# Mutating a minibinder against a short-chain dehydrogenase

The target is a short-chain dehydrogenase from Pedobacter sp. HMWF019.

Target sequence: MEKQPLYAAILNAGITYFGSHSEMQPSEFQRLLQTNVTSIVRITSQFVNHFETTQKEGGLMVVSSMAALFPVPYQAIYSGTKAFIMNFFNALSFELKNTKFSLTVYAPGGIATEMTQGEKFNDLKDWLMPVEQAAKEGIYALTTRKYNYIPGFINRVGSKLMKFLPKKFIVGQMAKTYRKSLKQSGH

Starting binder: MSEELYKSFVKVFSKENDLEIDEPYYDKENGIVRKRKKDGDGYSIFIHIKGLDEEALEEFLELIFKN

Modelled complex:
Amino acid sequence: MEKQPLYAAILNAGITYFGSHSEMQPSEFQRLLQTNVTSIVRITSQFVNHFETTQKEGGLMVVSSMAALFPVPYQAIYSGTKAFIMNFFNALSFELKNTKFSLTVYAPGGIATEMTQGEKFNDLKDWLMPVEQAAKEGIYALTTRKYNYIPGFINRVGSKLMKFLPKKFIVGQMAKTYRKSLKQSGH
Amino acid sequence: MSEELYKSFVKVFSKENDLEIDEPYYDKENGIVRKRKKDGDGYSIFIHIKGLDEEALEEFLELIFKN
Repeated sequence: MEKQPLYAAILNAGITYFGSHSEMQPSEFQRLLQTNVTSIVRITSQFVNHFETTQKEGGLMVVSSMAALFPVPYQAIYSGTKAFIMNFFNALSFELKNTKFSLTVYAPGGIATEMTQGEKFNDLKDWLMPVEQAAKEGIYALTTRKYNYIPGFINRVGSKLMKFLPKKFIVGQMAKTYRKSLKQSGH
Repeated sequence: MSEELYKSFVKVFSKENDLEIDEPYYDKENGIVRKRKKDGDGYSIFIHIKGLDEEALEEFLELIFKN
């Protein structure tokens, strides 16, 4: 039985957490690590084996987050798992550089969804990317074999400019903002 | 949010590439959708994962490249 060649694969995996880490039960962060790290590594390894075995052209894109780019207070474990996967894919991509197989890390920011469409988020709607646009940009990144891709011009420029600021300062500002959000959401 | 993005990937990619659907695997939180061109020699795989324990992960891995 012959294995069929693969055009493209999109791995959209992960669960999130927003809140103090000290309030997170061990079973919760164990499940998050299993989902966001172990499952992705295991699945990616299967795709790498498949492409090496078949020697066919293809690509795998993983959906990460802009949270991979900086430590994010109140999302400490989540942002850590996204950074793990980004580094993993980035390193593995160079191991596969001379193959017909590409690895892409797609790192979106905020995306407009049914969950973000309520009255609570009305003032933020202009900053959220429509989900269909996010999908189109992701497919563009995969089919053009991008290494890392941040959808949205503003987000791409903003992420580059933030690299010129001290990381500790940026993390401190995020902590202040997210602490306020936790208080307003009734925590 | 993540599920809506996944569904949008499947929809947009299928429309742009004229793909036909193999029977998808889907449970409440996780899914695999495979699509191929009618007369093509390749396929595309869309994977959505919200939670897999070790046993479920092993089963899931066996489904990715089923013939």

All structures and binding changes here are computed predictions, not laboratory measurements.

## Mutant 1: isoleucine 49 to lysine, leucine 52 to phenylalanine

Ile49, on the binder's third strand, forms backbone hydrogen bonds with target Asn12 and Gly14 and rests against Ala13 and Ile43. Binder Leu52, in a loop, only grazes target Gln34, Thr35 and Ser39.

Predicted binding is far weaker, so the starting design stays. The mutant cannot be placed reliably on the target. Burying lysine's charge among nonpolar side chains is a plausible cause, though Phe52 may contribute.

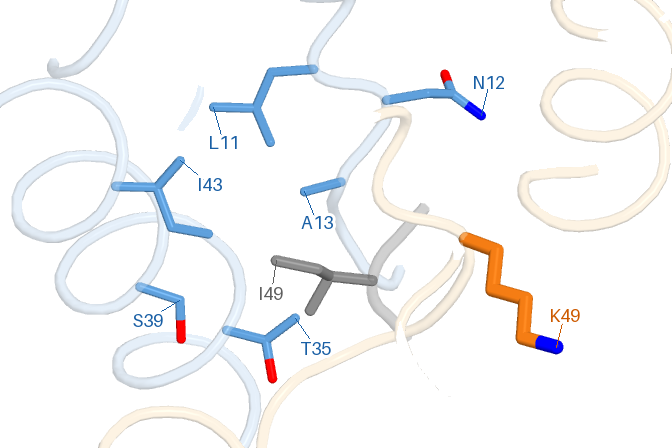
Isoleucine 49 to lysine, overlaid on the earlier complex, with the old side chain gray, the new one orange and target residues, including Ala13 and Ile43, blue. The close-ups each come from a single predicted structure, whose polar contacts are dashed; the text follows the consensus of the predictions, so the two can differ.

## Mutant 2: histidine 48 to asparagine, isoleucine 49 to proline

Binder His48 hydrogen-bonds to target Asn12, beside the backbone pairing made by binder Ile49.

The pair is predicted to be very damaging and is dropped. Asn48 scarcely reaches the target, while Pro49 touches target Asn12 and Ile40 without either backbone bond. Proline has no amide hydrogen to donate, which probably disrupts the pairing.

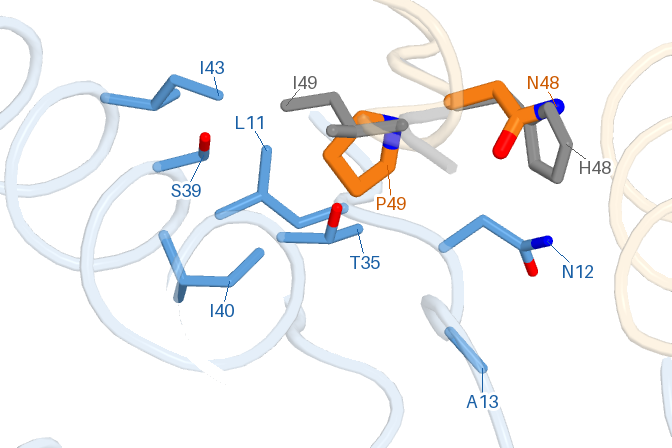
Histidine 48 to asparagine and isoleucine 49 to proline, with target Asn12, Ala13 and Ile40.

## Mutant 3: glutamate 3 to alanine, leucine 57 to alanine

Glu3, in the binder's first helix, brushes target Asn12. Leu57, in its second helix, lies against target Ser39 and Arg42.

This mutant is far inferior by the score and is set aside. No dependable complex emerges, perhaps because alanine is too short to supply Leu57's packing.

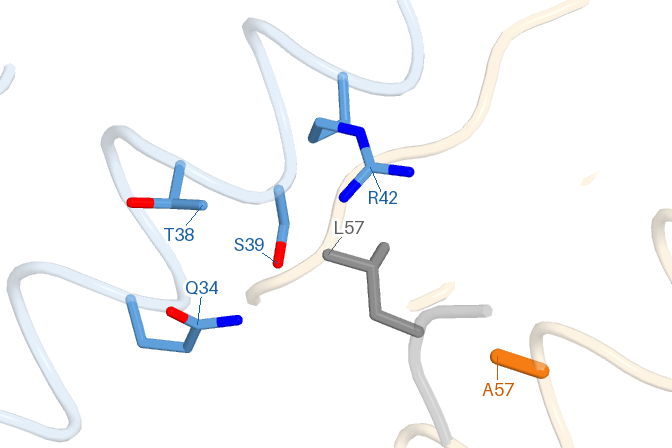
Leucine 57 to alanine, overlaid on the earlier complex beside target Ser39 and Arg42.

## Mutant 4: glutamate 16 to tyrosine, isoleucine 47 to alanine

Binder Glu16, in the first helix, lightly touches target Ile139. Ile47, on the binder's third strand, pairs with the backbone of target Ile10 and Asn12 and nestles among Leu11, Ile43 and Phe47.

The change is predicted to be very harmful, and the starting design remains. The binder's placement becomes uncertain. Alanine probably leaves a cavity in that hydrophobic cluster, although the two mutations cannot be separated.

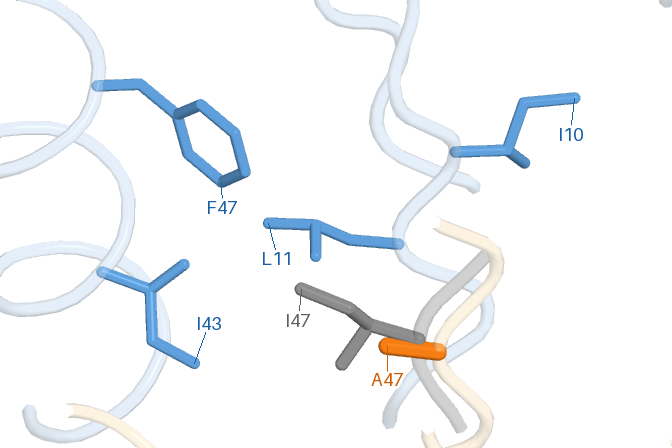
Isoleucine 47 to alanine, with target Leu11, Ile43 and Phe47.

## Mutant 5: methionine 1 to glutamine, glutamate 16 to glutamine

Both binder residues make only glancing contact, Met1 with target Ile111 and Thr113, and Glu16 with target Ile139.

Predicted binding is stronger, making this the best design so far. Gln1 settles against target Asn12, Ala13 and Gly14, pairs with the Gly14 backbone, and hydrogen-bonds to the backbones of Val63 and Ser64. Binder Gln16 stays peripheral, while binder Asp41 gains hydrogen bonds to target Tyr7. The Gln1 amide, both donor and acceptor, likely suits these backbone groups, but it is not tested alone.

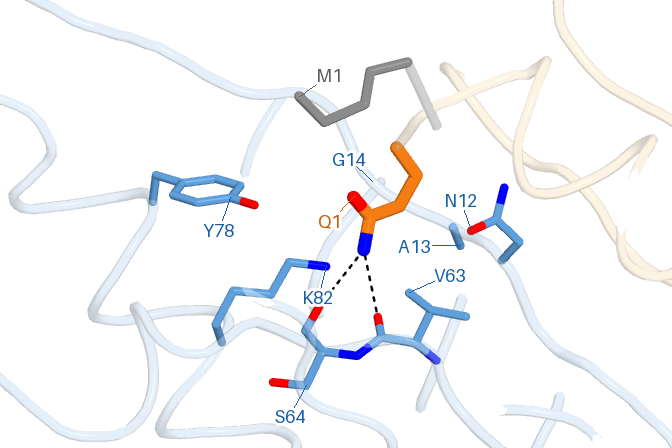
Methionine 1 to glutamine, with the old binder overlaid on the new complex near target Gly14, Val63 and Ser64.

## Mutant 6: glutamine 1 to methionine, tyrosine 43 to glutamate

Binder Gln1 holds the hydrogen bonds just described. Tyr43, in a binder loop, leans on target Met1 and Gln4 and pairs with the backbone of Pro5, Tyr7 and Ala8.

By the score, the result is far inferior to mutant 5. Binder Met1 keeps the bond to target Gly14 but loses those to Val63 and Ser64, and binder Glu43 loses its backbone pairing. Either loss could explain the decline.

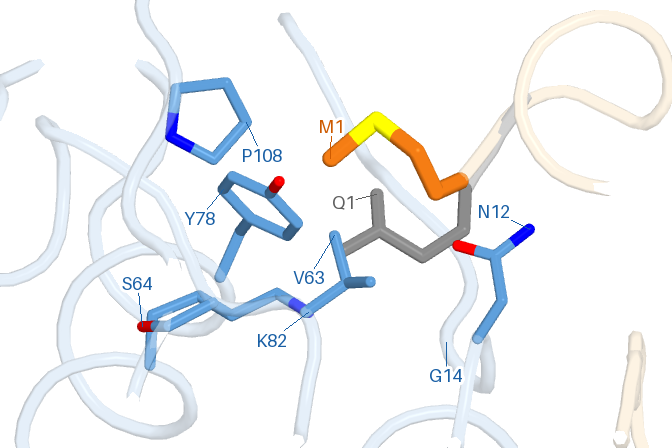
Glutamine 1 to methionine, with target Gly14, Val63 and Ser64.

## Mutant 7: glutamate 4 to isoleucine, isoleucine 49 to methionine

Glu4, in the binder's first helix, touches target Thr113 and hydrogen-bonds to the Glu114 backbone. Binder Ile49 pairs with target Asn12 and Gly14.

Predicted binding is much weaker, so mutant 5 stays. Ile4 trades those contacts for target Val131. Met49 reaches more widely, to target Leu11, Ser39, Ile40 and Ile43, but loses the Gly14 bond. Extra packing may not repay lost hydrogen bonds.

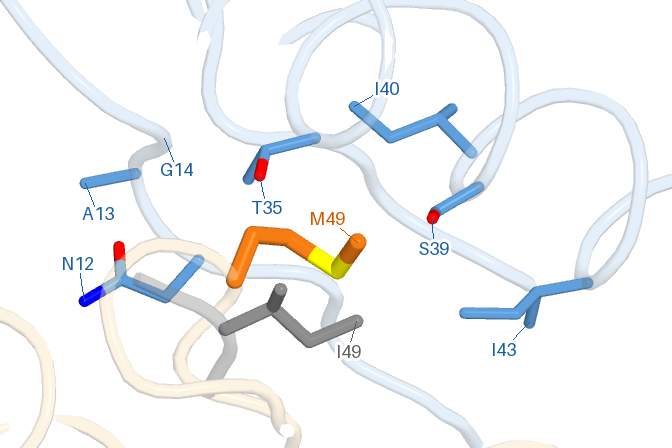
Isoleucine 49 to methionine, with target Gly14, Ser39, Ile40 and Ile43.

## Mutant 8: glutamine 1 to phenylalanine, glutamate 58 to isoleucine

Binder Gln1 bonds to target Gly14, Val63 and Ser64. Glu58, in the binder's second helix, forms a salt bridge with target Arg42.

These mutations are predicted to be highly damaging and are discarded. Phe1 instead touches target Ile111 and makes a backbone bond to Asn12. Ile58 still meets target Arg42 but cannot pair with its charge. Both sites appear to prefer polar partners.

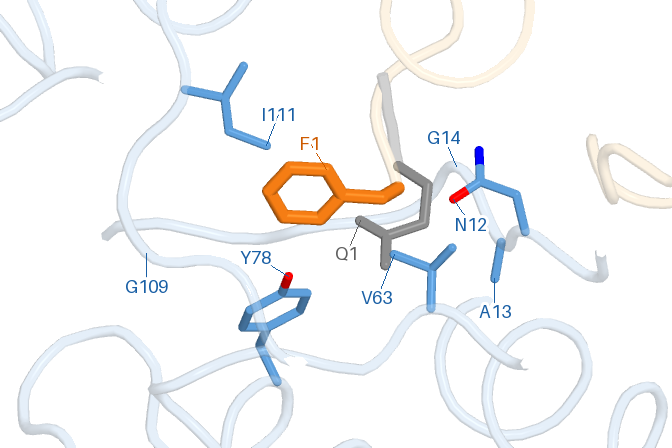
Glutamine 1 to phenylalanine, with target Asn12, Gly14 and Ile111.

## Mutant 9: phenylalanine 9 to leucine, isoleucine 45 to valine

Phe9, in the binder's first helix, fills a pocket of target Ile10, Met61, Val63, Tyr106, Ala135, Gly138 and Ile139. Binder Ile45, on the third strand, contacts target Leu6 and Phe47 and pairs with Ala8 and Ile10.

The pair is predicted to be advantageous and gives the new best design so far. Val45 preserves its predecessor's contacts, and Leu9 gives up target Val63 and Tyr106. Binder Leu5, Phe13 and Ser44 gain target Pro108, Leu142 and Ala8, respectively. Smaller side chains may let their neighbors settle closer.

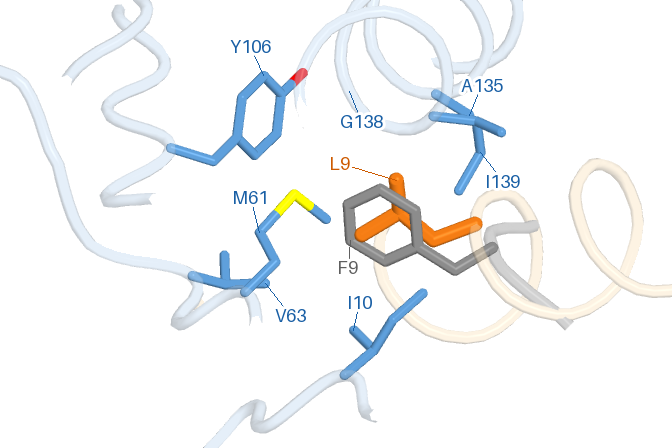
Phenylalanine 9 to leucine, with target Ile10, Met61, Ala135 and Ile139.

## Mutant 10: glutamate 4 to aspartate, leucine 9 to valine

Binder Glu4 now only skims target Thr113, Glu114 and Val131, while binder Leu9 occupies the hydrophobic pocket.

Predicted binding is weaker than for mutant 9. Asp4 rests on target Thr113, but Val9 retains only target Ile10 and Ala135, and binder Leu5 and Phe13 lose their recent gains. Valine is probably too short for the pocket.

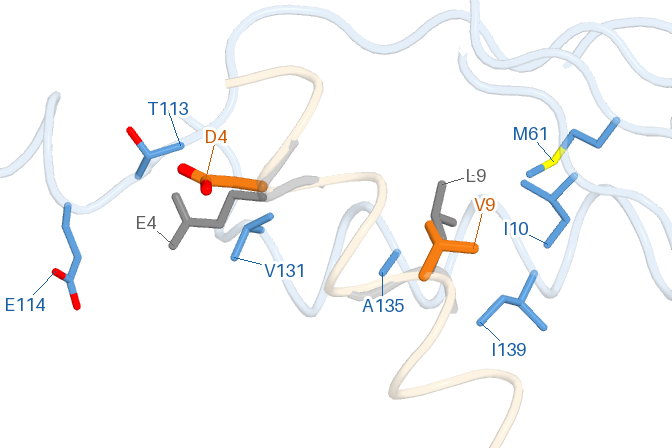
Glutamate 4 to aspartate and leucine 9 to valine, with target Ile10, Met61, Thr113 and Ala135.

## Mutant 11: glutamate 4 to glutamine, phenylalanine 65 to methionine

Binder Glu4 sits at the interface's edge, whereas Phe65, in the second helix, lies against target Leu6, Gln46, Phe47 and His50.

This combination is predicted to be very harmful and is not kept. Gln4 remains marginal, and Met65 holds only target Gln46. A flexible chain seems a poor substitute for a broad ring beside the target's aromatic residues.

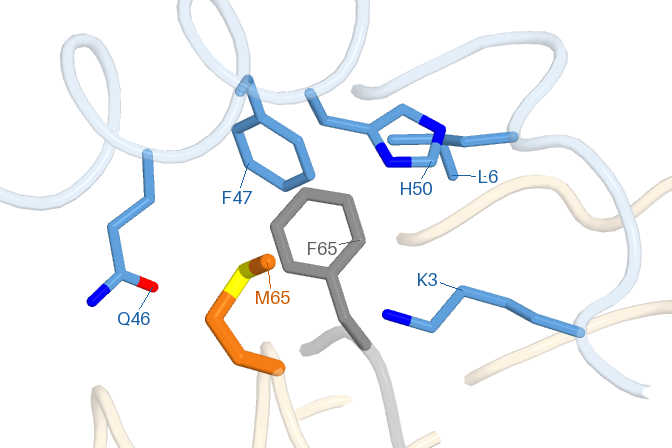
Phenylalanine 65 to methionine, with target Leu6, Gln46, Phe47 and His50.

## Mutant 12: glutamate 4 to serine, phenylalanine 65 to leucine

The same binder residues change: Glu4 near target Val131, and Phe65 on the patch around target Phe47.

The mutant is inferior by the score, leaving mutant 9 in place. Ser4 makes little contact. Leu65 keeps target Gln46, Phe47 and His50 but misses Leu6. This partial coverage may explain why the decline is milder than with methionine.

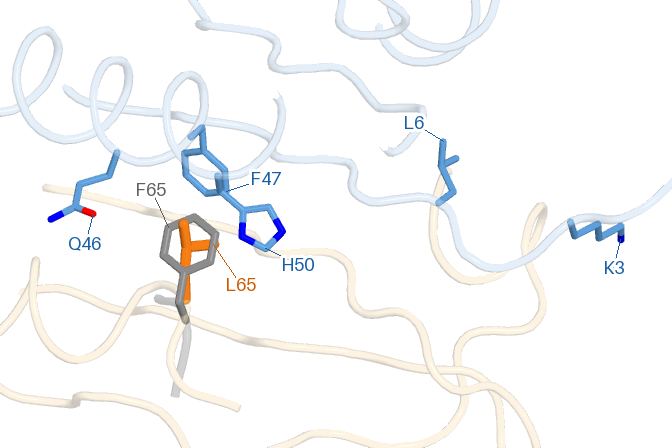
Phenylalanine 65 to leucine, with target Leu6, Gln46, Phe47 and His50.

## Mutant 13: arginine 34 to alanine, isoleucine 49 to threonine

Arg34, on the binder's second strand, hydrogen-bonds to target Gln4. Binder Ile49 pairs with target Asn12 and Gly14 and touches Ala13.

Predicted binding weakens, and neither mutation is retained. Ala34 has no lasting target contact, while Thr49, branched like isoleucine, preserves the old ones. The cost may come from losing the bond to target Gln4, or the salt bridge between binder Glu29 and target Arg31, which also disappears.

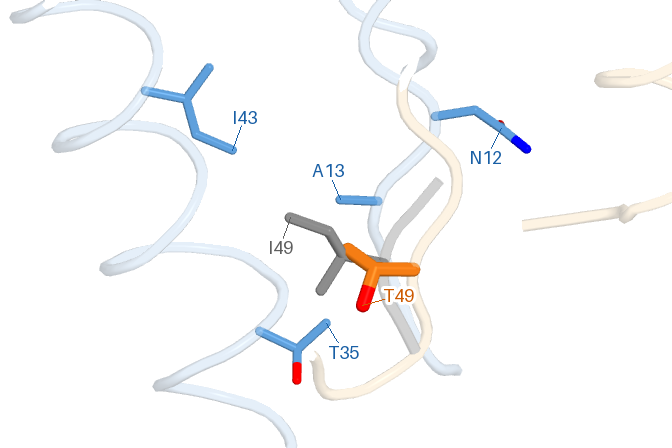
Isoleucine 49 to threonine, with target Asn12, Ala13 and Ile43.

## Mutant 14: aspartate 41 to asparagine, phenylalanine 65 to arginine

Asp41, in a binder loop, hydrogen-bonds to target Tyr7. Binder Phe65 covers target Leu6, Gln46, Phe47 and His50.

Against mutant 9, the change is predicted to be severely damaging. Asn41 loses that bond, and Arg65 merely grazes target Gln46. A charged side chain probably fits this largely nonpolar patch badly.

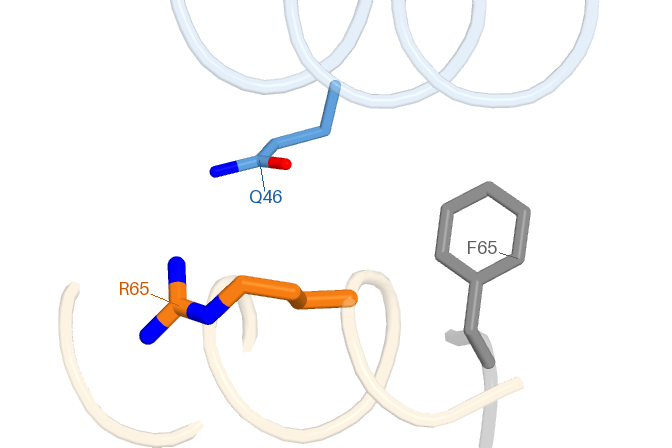
Phenylalanine 65 to arginine, with the old binder overlaid on the new complex beside target Gln46.

## Mutant 15: glycine 42 to arginine, leucine 52 to isoleucine

Both binder loop residues make faint contact, Gly42 with target Gln4, Pro5 and Tyr7, and Leu52 with target Gln34, Thr35 and Ser39.

Superior by the score, this mutant becomes the best design so far. Binder Arg42 lies along target Pro5, Leu6, Tyr7 and Lys56 and hydrogen-bonds to the backbones of Leu6 and Glu57. Binder Ile52 adds a backbone bond to target Thr35. Arginine's length and donor groups plausibly engage a surface glycine cannot reach, though either mutation may contribute.

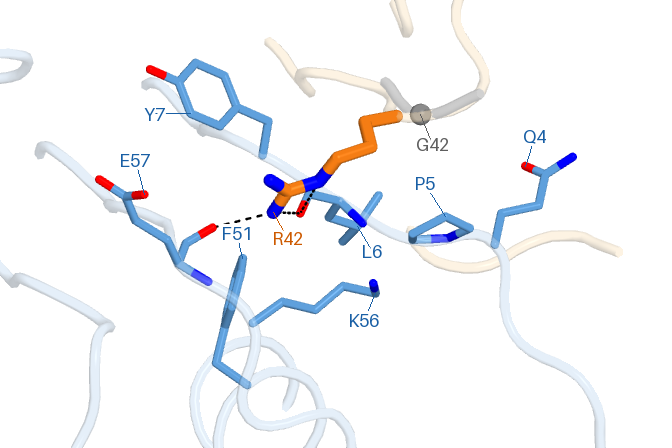
Glycine 42 to arginine, with target Leu6, Tyr7, Lys56 and Glu57.

## Mutant 16: isoleucine 52 to leucine, leucine 57 to phenylalanine

Binder Ile52 bonds to target Thr35, and binder Leu57 sits against target Ser39, Arg42 and Ile43.

The pair is predicted to be harmful and is dropped. Leu52 loses steady contact with the target. Phe57 keeps the same partners, but binder Leu61 loses target Arg42. The missing hydrogen bond or crowding by the larger ring could be responsible.

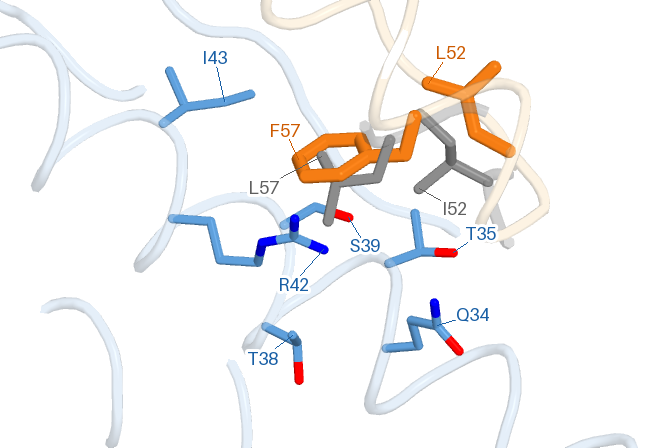
Isoleucine 52 to leucine and leucine 57 to phenylalanine, with target Thr35, Ser39, Arg42 and Ile43.

## The final design

Mutant 15 is the best overall, with a confidently modelled interface and far stronger predicted binding than the start. It carries Gln1, Leu9, Gln16, Arg42, Val45 and Ile52.

Final binder: QSEELYKSLVKVFSKQNDLEIDEPYYDKENGIVRKRKKDGDRYSVFIHIKGIDEEALEEFLELIFKN

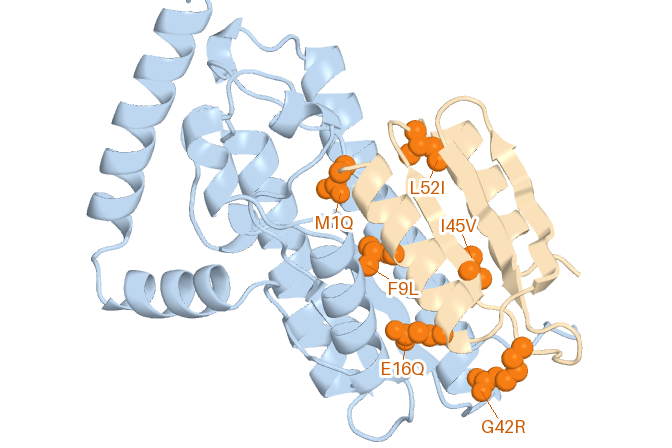
The final complex, with the target pale blue, the binder pale orange and side chains that differ from the start as orange spheres.

## What this target wants

Because the mutations come in pairs, preferences at single positions are inferences. The predictions favor a binder strand that pairs with the target backbone from Ala8 to Gly14, using the branched, nonpolar Val45, Ile47 and Ile49. On the binder's helices they favor hydrophobic side chains of matched size: leucine at 9 and 57, and phenylalanine at 65.

Around this core, they favor glutamine at binder position 1, although it retains only its contact with target Gly14 in the final model, along with arginine at 42 and isoleucine at 52. They also favor keeping binder Arg34, Tyr43 and Glu58 for their hydrogen bonds and charge pairing.

The predictions argue against proline, lysine or methionine at binder position 49, alanine at 47 or 57, valine at 9, nonpolar side chains at 1 or 58, and giving up the aromatic ring at 65.